The binder covered a surface of short strands and adjoining loops on a pentapeptide repeat-containing protein from Mesoplasma melaleucae. Hydrophobic side chains formed the middle of this surface, with aromatic, polar and charged groups around them. All structures here were computed, and every verdict on binding came from prediction rather than measurement.

Target sequence: MKSIKGNLIVKNKLFKNAYLHDKKIYNSIFINCVFRNITFSAEFSKVKFKNCKFQSCIFEFDSEWRKIRFIECSFTKNLFFPKTFKHIYFKSNIFYKNLTSGNILENNKFVYKVKGIKDISQITWGDHY

Starting sequence of the 94-residue minibinder: LAEIIGIFLFLVGQLVNHPPSREERRVRASFVDLLERLADQKEARRGRRASRRERRMYREMKRLLREFSRNLRSNERDPSLYDRVRDLYREARQ

This is the structural model for those sequences.
């Protein structure tokens, strides 16, 4: 996986088994990409993902996501607990067997689910444990 | 380190109230695998800068993750697991 900064258009790429950290990716577009077993620990701002697949990825606590559009993407068996997940737009996506924290949904909108596979587990993470 | 253990503790705590189905066990085991990968990645990033205490805590966390994964696959319950993960979490926050 190449290091991606700003103003990029990435098409038809498979990214797998990588740890993406200490990077900022902004004003970029990913089309028809597959992200498999990726640990996202970077900053994303003003990024659009169209027709992408996220499989067994970790959106972990050092990752920041702002002003992101996910259009016609699929999310399968991912962990979602990013540091920041704000101004996220979802349209025509499919979610299957993902694990998320409850605060991810607070500032985001779901437009709709396209297929009948909708399984986003919502888990509240906190100090009461 | 504490953040990973906190997510682990949360995952273990979800099973306290009712037994999981076979499918739930498979899904939870896959998340345990992801947490172990994340732990390995964070440990490697610390490298030689990690203290002896930190290294011990990574080892213990990974041991507990594997123990949980085995229990999920064999459909066995260990009531002490939650408490042991919680204690490790509290230690990590010090």

Helix 2 of the binder supplied most of the starting interface. Its F31, L34, L35 and L38 covered a patch that included target I58, L79, F81 and L99, while its R37 and Q41 met target N37, Y19 and T39. Salt bridges joined binder E23 to target K97, binder K42 to target E60 and D62, and binder R45 to target D22. Helix 1 added contacts with target F61, F81, I123 and W125. Each step made one or more replacements in the best binder so far, called the baseline.

The first step, F10Y, was predicted to be neutral. On helix 1, the phenylalanine had rested against target I123, whereas the tyrosine lay against target L99. The ring apparently exchanged one aliphatic partner for another, with no evident gain from its new hydroxyl. The starting design remained the baseline.

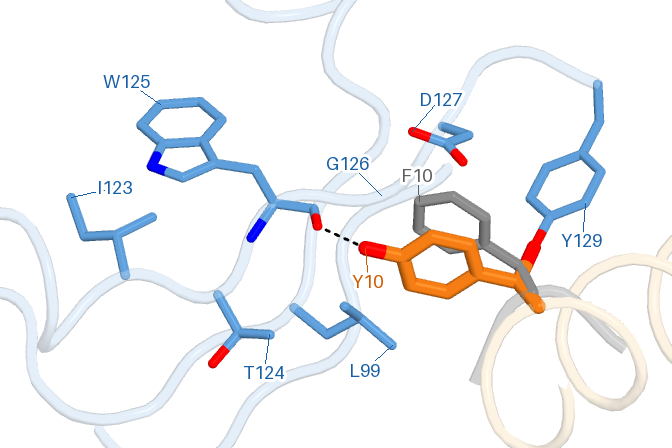
F10Y is shown with the old side chain in gray, the new one in orange and target residues, including L99, I123 and W125, in blue. In every panel, a dashed line is a polar contact in that particular model; only those that persist from model to model count as bonds in the text.

L34Y+L38W+Y89I was predicted to be strongly deleterious. Binder L34 had fitted against target S56, I58 and L79, and binder L38 against target I58, E60 and F81, while Y89 on helix 4 had no consistent target partner. The variant could not be placed reliably on the target. Large rings may have crowded a patch that suited leucines, although the helix 4 replacement could also have been responsible.

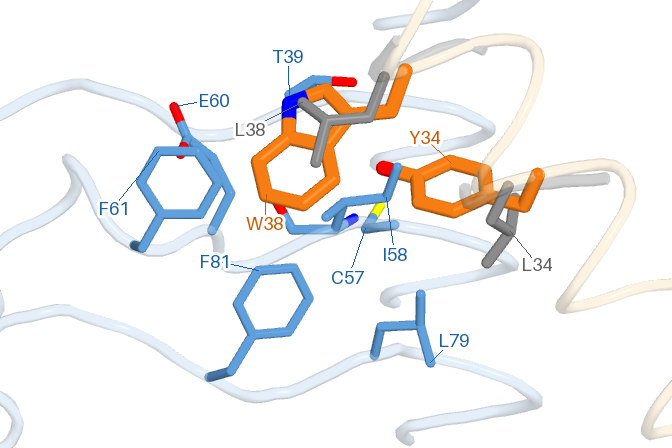
L34Y and L38W are superimposed on the baseline pose near target I58, E60, L79 and F81.

For I7V, the prediction was neutral. The helix 1 isoleucine had reached target F81 and W125, and valine, shorter by one carbon, retained only F81. The contact with the tryptophan therefore seemed to contribute little. The replacement was not kept.

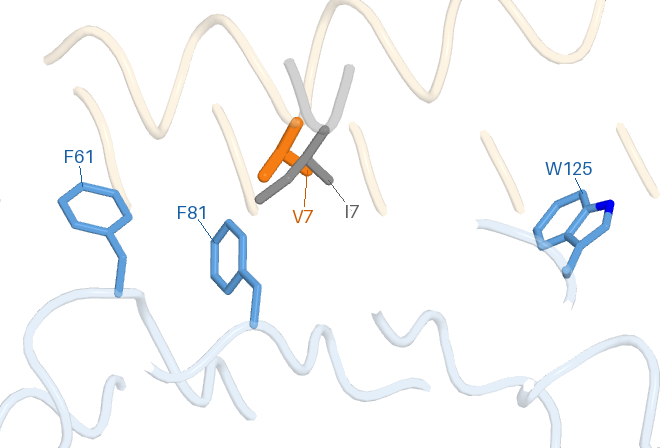
I7V appears beside target F61, F81 and W125.

The next step, F10L+R37L+R90Y, had a strongly deleterious predicted effect. In the baseline, binder F10 touched target I123, binder R37 lay along target N37, and R90 on helix 4 made no lasting contact. No dependable binding arrangement emerged for the variant. Leucine may have been a poor neighbor for the polar asparagine, but its effect could not be separated from those of the other replacements.

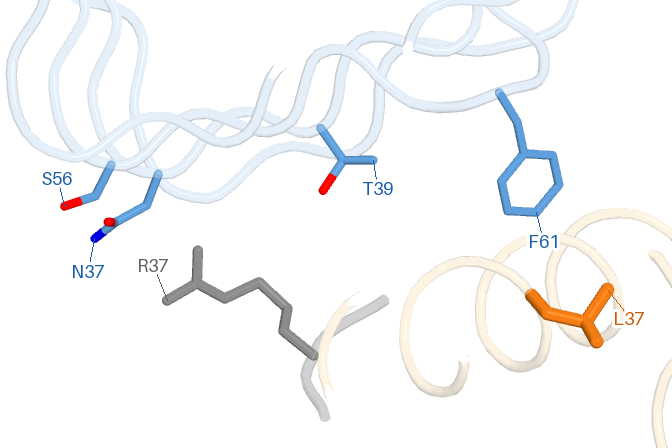
R37L is overlaid on the baseline pose with target N37, T39, S56 and F61.

F31W was predicted to be beneficial. The helix 2 phenylalanine had contacted target L79, N98 and L99. Tryptophan preserved these contacts, extended to target K97 and formed a hydrogen bond with that residue's backbone. An indole offers both a broader surface than a phenyl ring and an NH donor, which plausibly suited a site where leucines adjoined an accessible loop backbone. Because the replacement was made alone, the gain could be assigned to it, and the W31 design became the baseline.

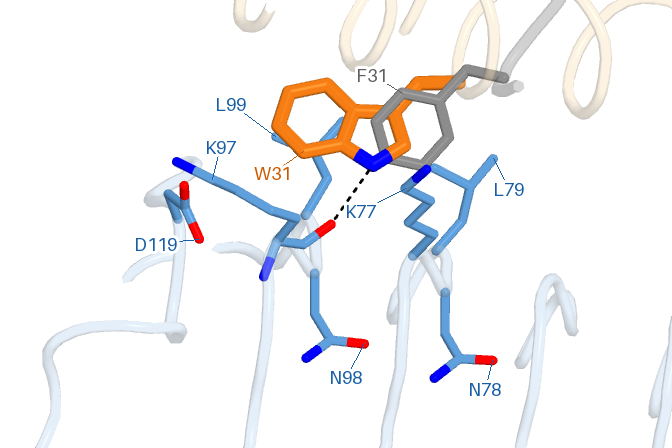
F31W is shown among target L79, K97, N98 and L99.

Against this new baseline, E3F+R37I+R93V was predicted to be strongly deleterious. Binder E3 had leaned on target F61, and binder R37, besides touching target N37, now donated a hydrogen bond to the backbone of target S56. R93 on helix 4 had no regular partner. The variant's position on the target was uncertain. An isoleucine side chain cannot supply that hydrogen bond, which offered one possible explanation, though the step did not isolate it.

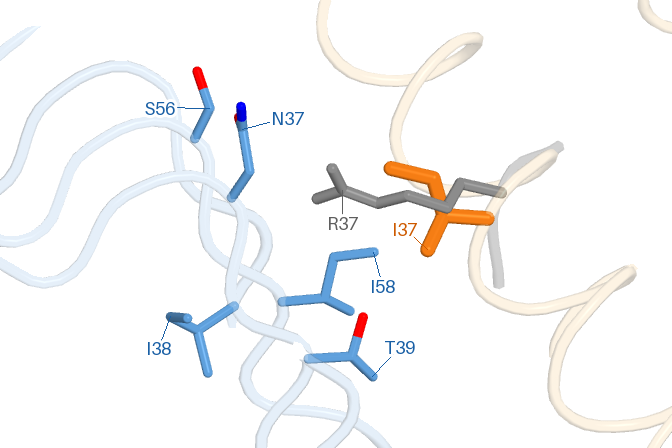
R37I is superimposed on the baseline pose beside target N37, T39, S56 and I58.

A strongly deleterious prediction followed for W31V. The tryptophan had spanned target L79, K97, N98 and L99, and with valine in its place the model found no convincing pose. A small, branched side chain has neither the reach of the indole nor its hydrogen bond donor. Together with the phenylalanine comparison, this suggested that the site rewarded a large aromatic surface, and W31 was retained.

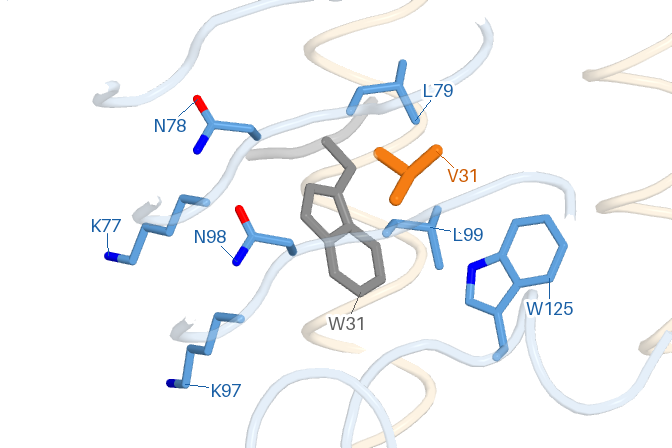
W31V appears with target L79, K97, N98 and L99.

F10L+R45W+R93Y was also predicted to be strongly deleterious. In the baseline, binder F10 only grazed target L99, and binder R93 had no persistent contact. Binder R45 was more involved, lying against target Y19 and H21, hydrogen bonding to the histidine and pairing with target D22. The variant had no trustworthy pose from which to read new contacts. A rigid tryptophan may have fitted this polar edge poorly, but F10L had now appeared in two deleterious combinations and was also suspect.

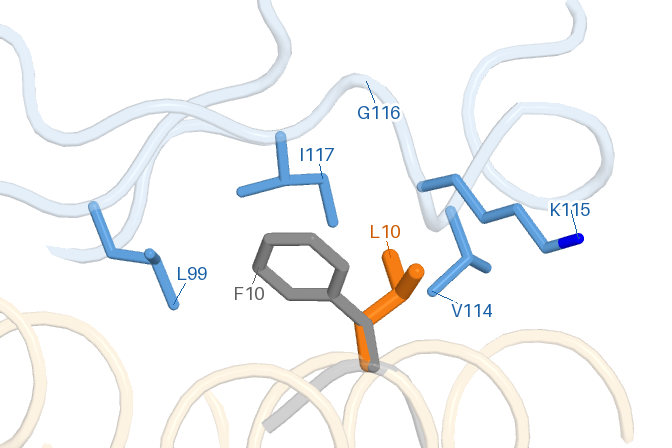
F10L is overlaid on the baseline pose near target L99, V114, K115 and I117.

The single replacement Y89T was predicted to be strongly deleterious. This helix 4 tyrosine had made no sustained contact with the target, yet the threonine variant could no longer be positioned with confidence. Interface contacts did not explain the result. Threonine is small and relatively unfavorable in helices, so it may have weakened the binder's own fold.

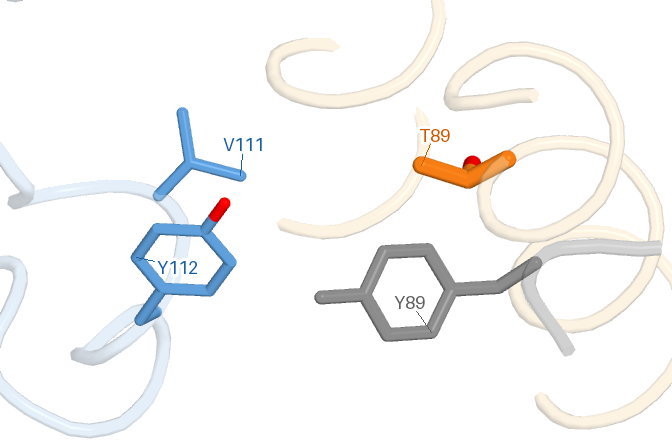
Y89T is superimposed on the baseline pose with target V111 and Y112.

Taken together, E3Q+R45E+Y89L was predicted to be neutral. Glutamine preserved the contact of binder position 3 with target F61. Glutamate at position 45 gave up the arginine's interactions and brought a negative charge near target D22, but it hydrogen bonded to target Y19, and binder R37 gained a hydrogen bond to the backbone of target N37. These changes may have offset one another. Binder L89 stayed out of the interface, and its tolerance suggested that leucine could serve a structural role that threonine could not. The baseline was unchanged.

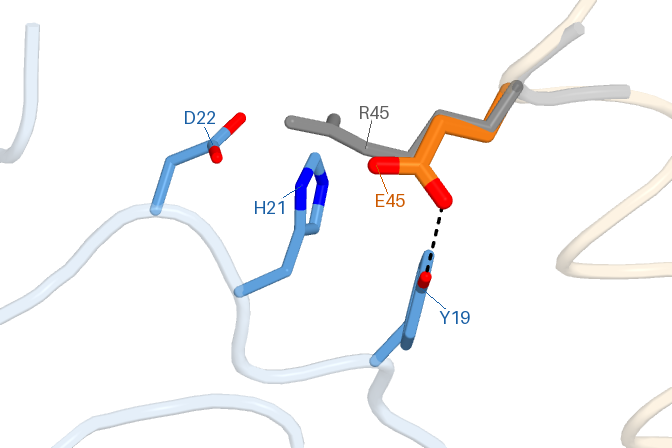
R45E is shown beside target Y19, H21 and D22.

With F10N+S30Q+L38R, the predicted effect was strongly deleterious. Binder F10 and S30 had only brushed target L99 and K77, respectively, whereas binder L38 sat against target I58 and E60. The variant's placement was unresolved. Although arginine might in principle pair with the glutamate, burying its charge beside the isoleucine could have been costly. The other replacements may have contributed as well.

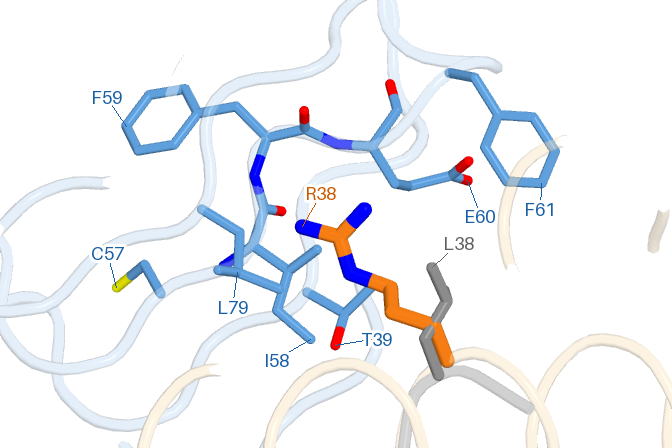
L38R is overlaid on the baseline pose among target I58, E60, F61 and L79.

I7V+F8L+R48S was predicted to be beneficial. At binder position 7, isoleucine had contacted target F81, and valine now met target F61, while binder I4 and K42 lost their contacts with that ring. Neither position 8 on helix 1 nor position 48 in a loop engaged the target consistently, before or after. Helix 1 may have settled differently against the aromatic surface, but I7V alone had been neutral in the starting design, so no single replacement could take the credit. All three joined W31 in the new baseline.

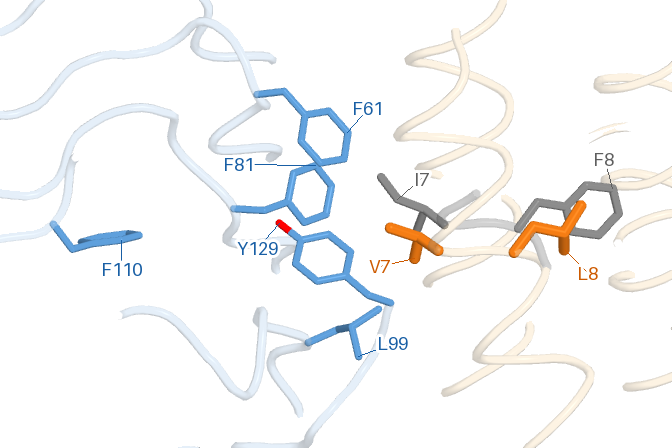
I7V and F8L appear with target residues including F61, F81 and L99.

The combination V7E+L34I+R45L was predicted to be strongly deleterious. At binder position 7, glutamate left target F61 for F81 and N103 and hydrogen bonded to target S101 and N103. Isoleucine at position 34 kept the leucine's partners, but leucine at position 45 scarcely reached target Y19 and H21 and lacked the arginine's hydrogen bond and salt bridge. Elsewhere, binder I4 regained target F61, and binder L35 and L38 met target F81. New contacts thus did not guarantee a better design. The loss of polar interactions at position 45, or the cost of placing a charge beside an aromatic patch, may have outweighed them.

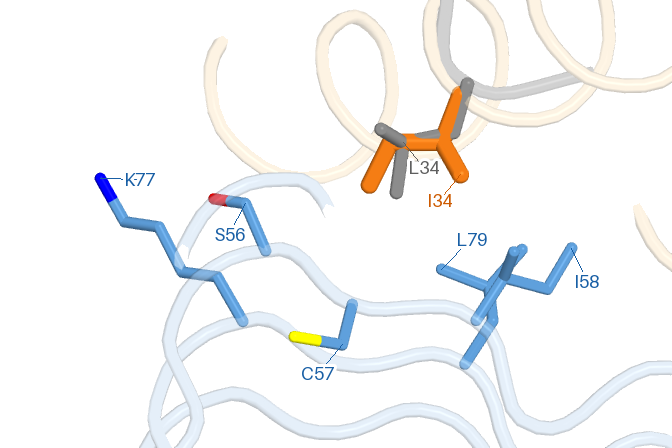
L34I is shown against target S56, I58, K77 and L79.

Reversing a charge with R26E was predicted to be neutral. Although the position belonged to helix 2, neither side chain held a contact with the target, which probably explained why its charge mattered little. The baseline kept arginine.

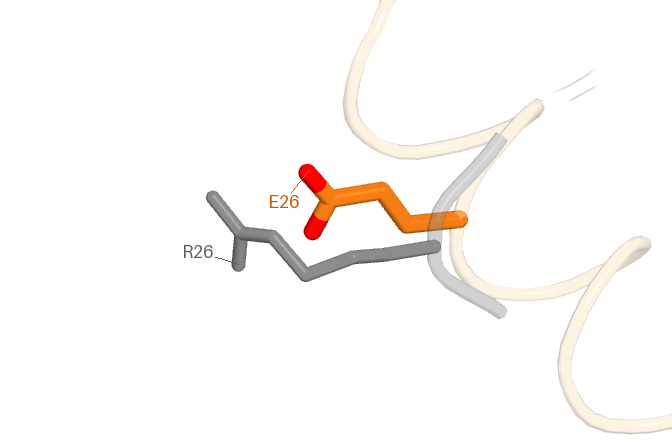
R26E is shown with no target residue near enough to be drawn.

Q14H+Q41L+R45Q was predicted to be deleterious. Position 14 on helix 1 had no stable target contact in either form. Leucine at binder position 41 still lay against target Y19 and T39 but lost the glutamine's hydrogen bond to the threonine. Glutamine at position 45 only skimmed target Y19 and H21, without the arginine's bonds to target H21 and D22. New contacts of binder F10 with target W125 and binder L35 with target F81 did not make up the difference. This end of helix 2 appeared to need polar bonding as well as packing.

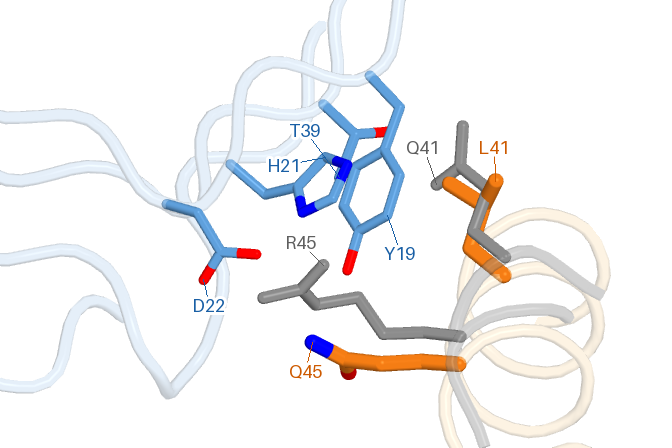
Q41L and R45Q appear beside target Y19, H21, D22 and T39.

D87A gave a neutral prediction. Neither aspartate nor alanine at this helix 4 position had a regular partner on the target, and the binder apparently tolerated the loss of the charge. The replacement was not carried forward.

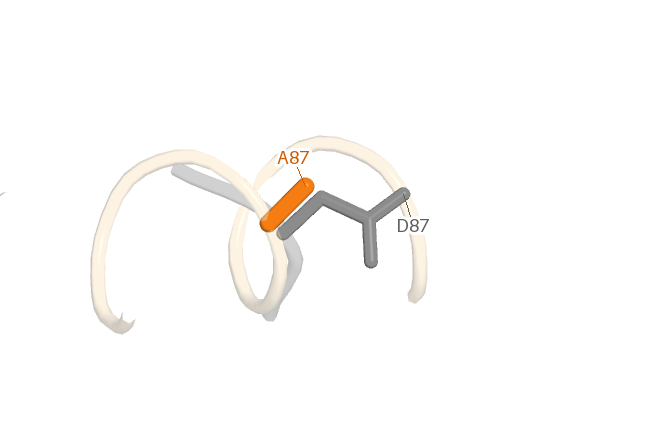
D87A is shown without target residues, as none lay within drawing range.

L9A was likewise predicted to be neutral. Position 9 on helix 1 stayed out of the interface with either side chain. Its bulk seemed dispensable, but removing it brought no advantage, and leucine remained.

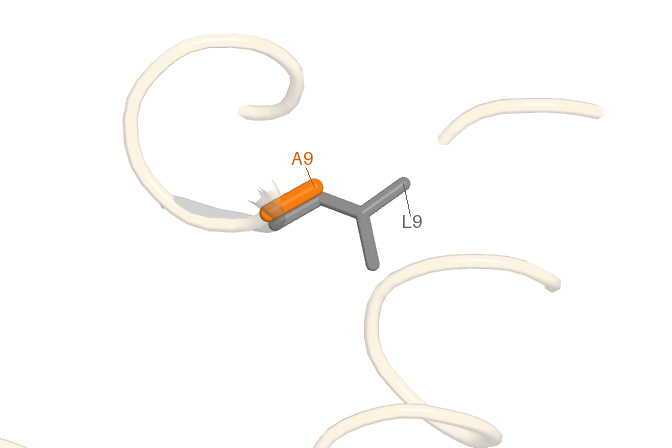
L9A appears with no target residue close enough to include.

The predicted effect of R28I was neutral. Neither residue at this helix 2 position engaged the target steadily. Elsewhere, binder E23 formed a salt bridge with target K97 and binder R37 touched target I58, but these indirect additions brought no clear benefit, and the baseline stood.

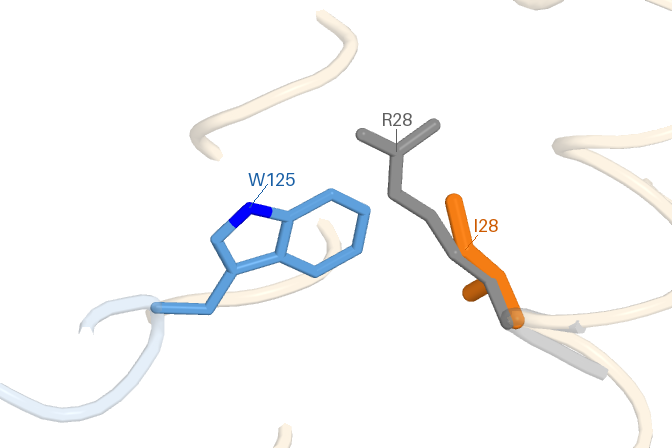
R28I is shown with target W125.

E3D+V27S+L34V was predicted to be strongly deleterious. Binder E3 had contacted target F61, binder V27 had rested on target K97, and binder L34 had covered target S56, I58 and L79. The variant yielded no reliable arrangement on the target. Each replacement removed nonpolar surface from a contacting side chain, so looser packing was a reasonable inference, although their individual shares were unknown.

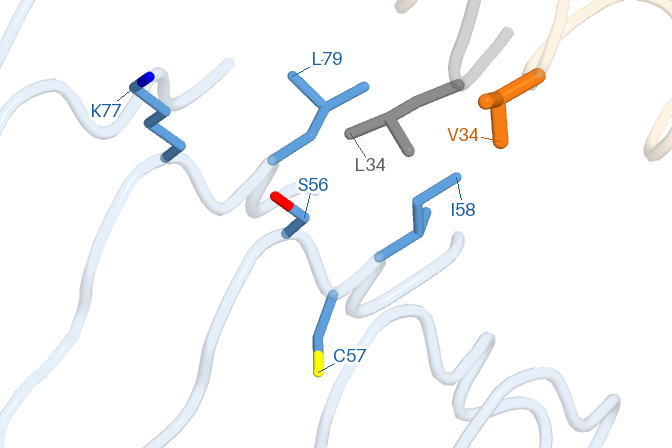
L34V appears beside target S56, I58, K77 and L79.

The best design overall carried I7V+F8L+F31W+R48S. It was predicted to bind far better than the starting design, and its interface was modelled with confidence.

Final sequence: LAEIIGVLLFLVGQLVNHPPSREERRVRASWVDLLERLADQKEARRGSRASRRERRMYREMKRLLREFSRNLRSNERDPSLYDRVRDLYREARQ

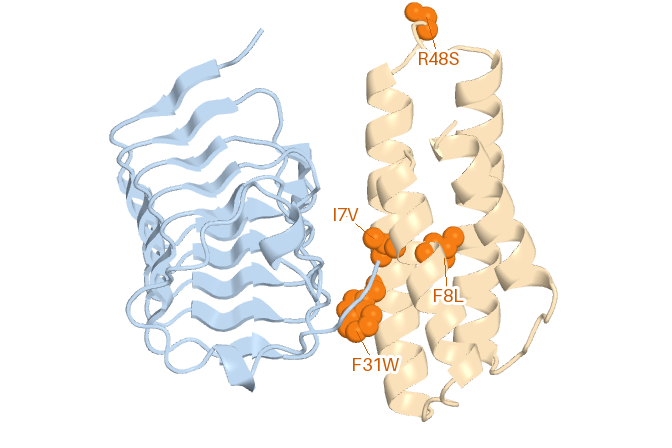
The final complex is shown with the target in pale blue, the binder in pale orange and the side chains that differ from the start as orange spheres.

For this target, the predictions favored a helix with a hydrophobic middle and a polar end. The clearest preference was for tryptophan at binder position 31, covering target L79 and K97 through L99 and hydrogen bonding to the loop backbone. Binder L34, L35 and L38 covered the patch around target I58 and L79, with binder V27 against target K97. Every combination that altered L34 or L38 was strongly disfavored, so leucine remained the best supported choice, although neither position was tested alone. On helix 1, the favored design placed E3 and a small hydrophobic V7 against target F61 and L11 against target L99, with V7 gaining only in the company of binder L8 and S48.

Around that core, the predictions favored side chains able to make polar bonds: binder R37 to the backbone of target N37 and S56, binder Q41 to target T39, binder K42 to target E60 and D62, and binder R45 to target H21 and D22. Glutamate at position 45 was tolerated in one combination, suggesting that hydrogen bonding there could matter more than positive charge. The predictions argued directly against valine at binder position 31 and threonine at position 89, where a bulky residue suited to a helix may have supported the fold. Less directly, through combined replacements, they argued against charges at positions 7 and 38 and hydrophobic side chains at positions 37, 41 and 45.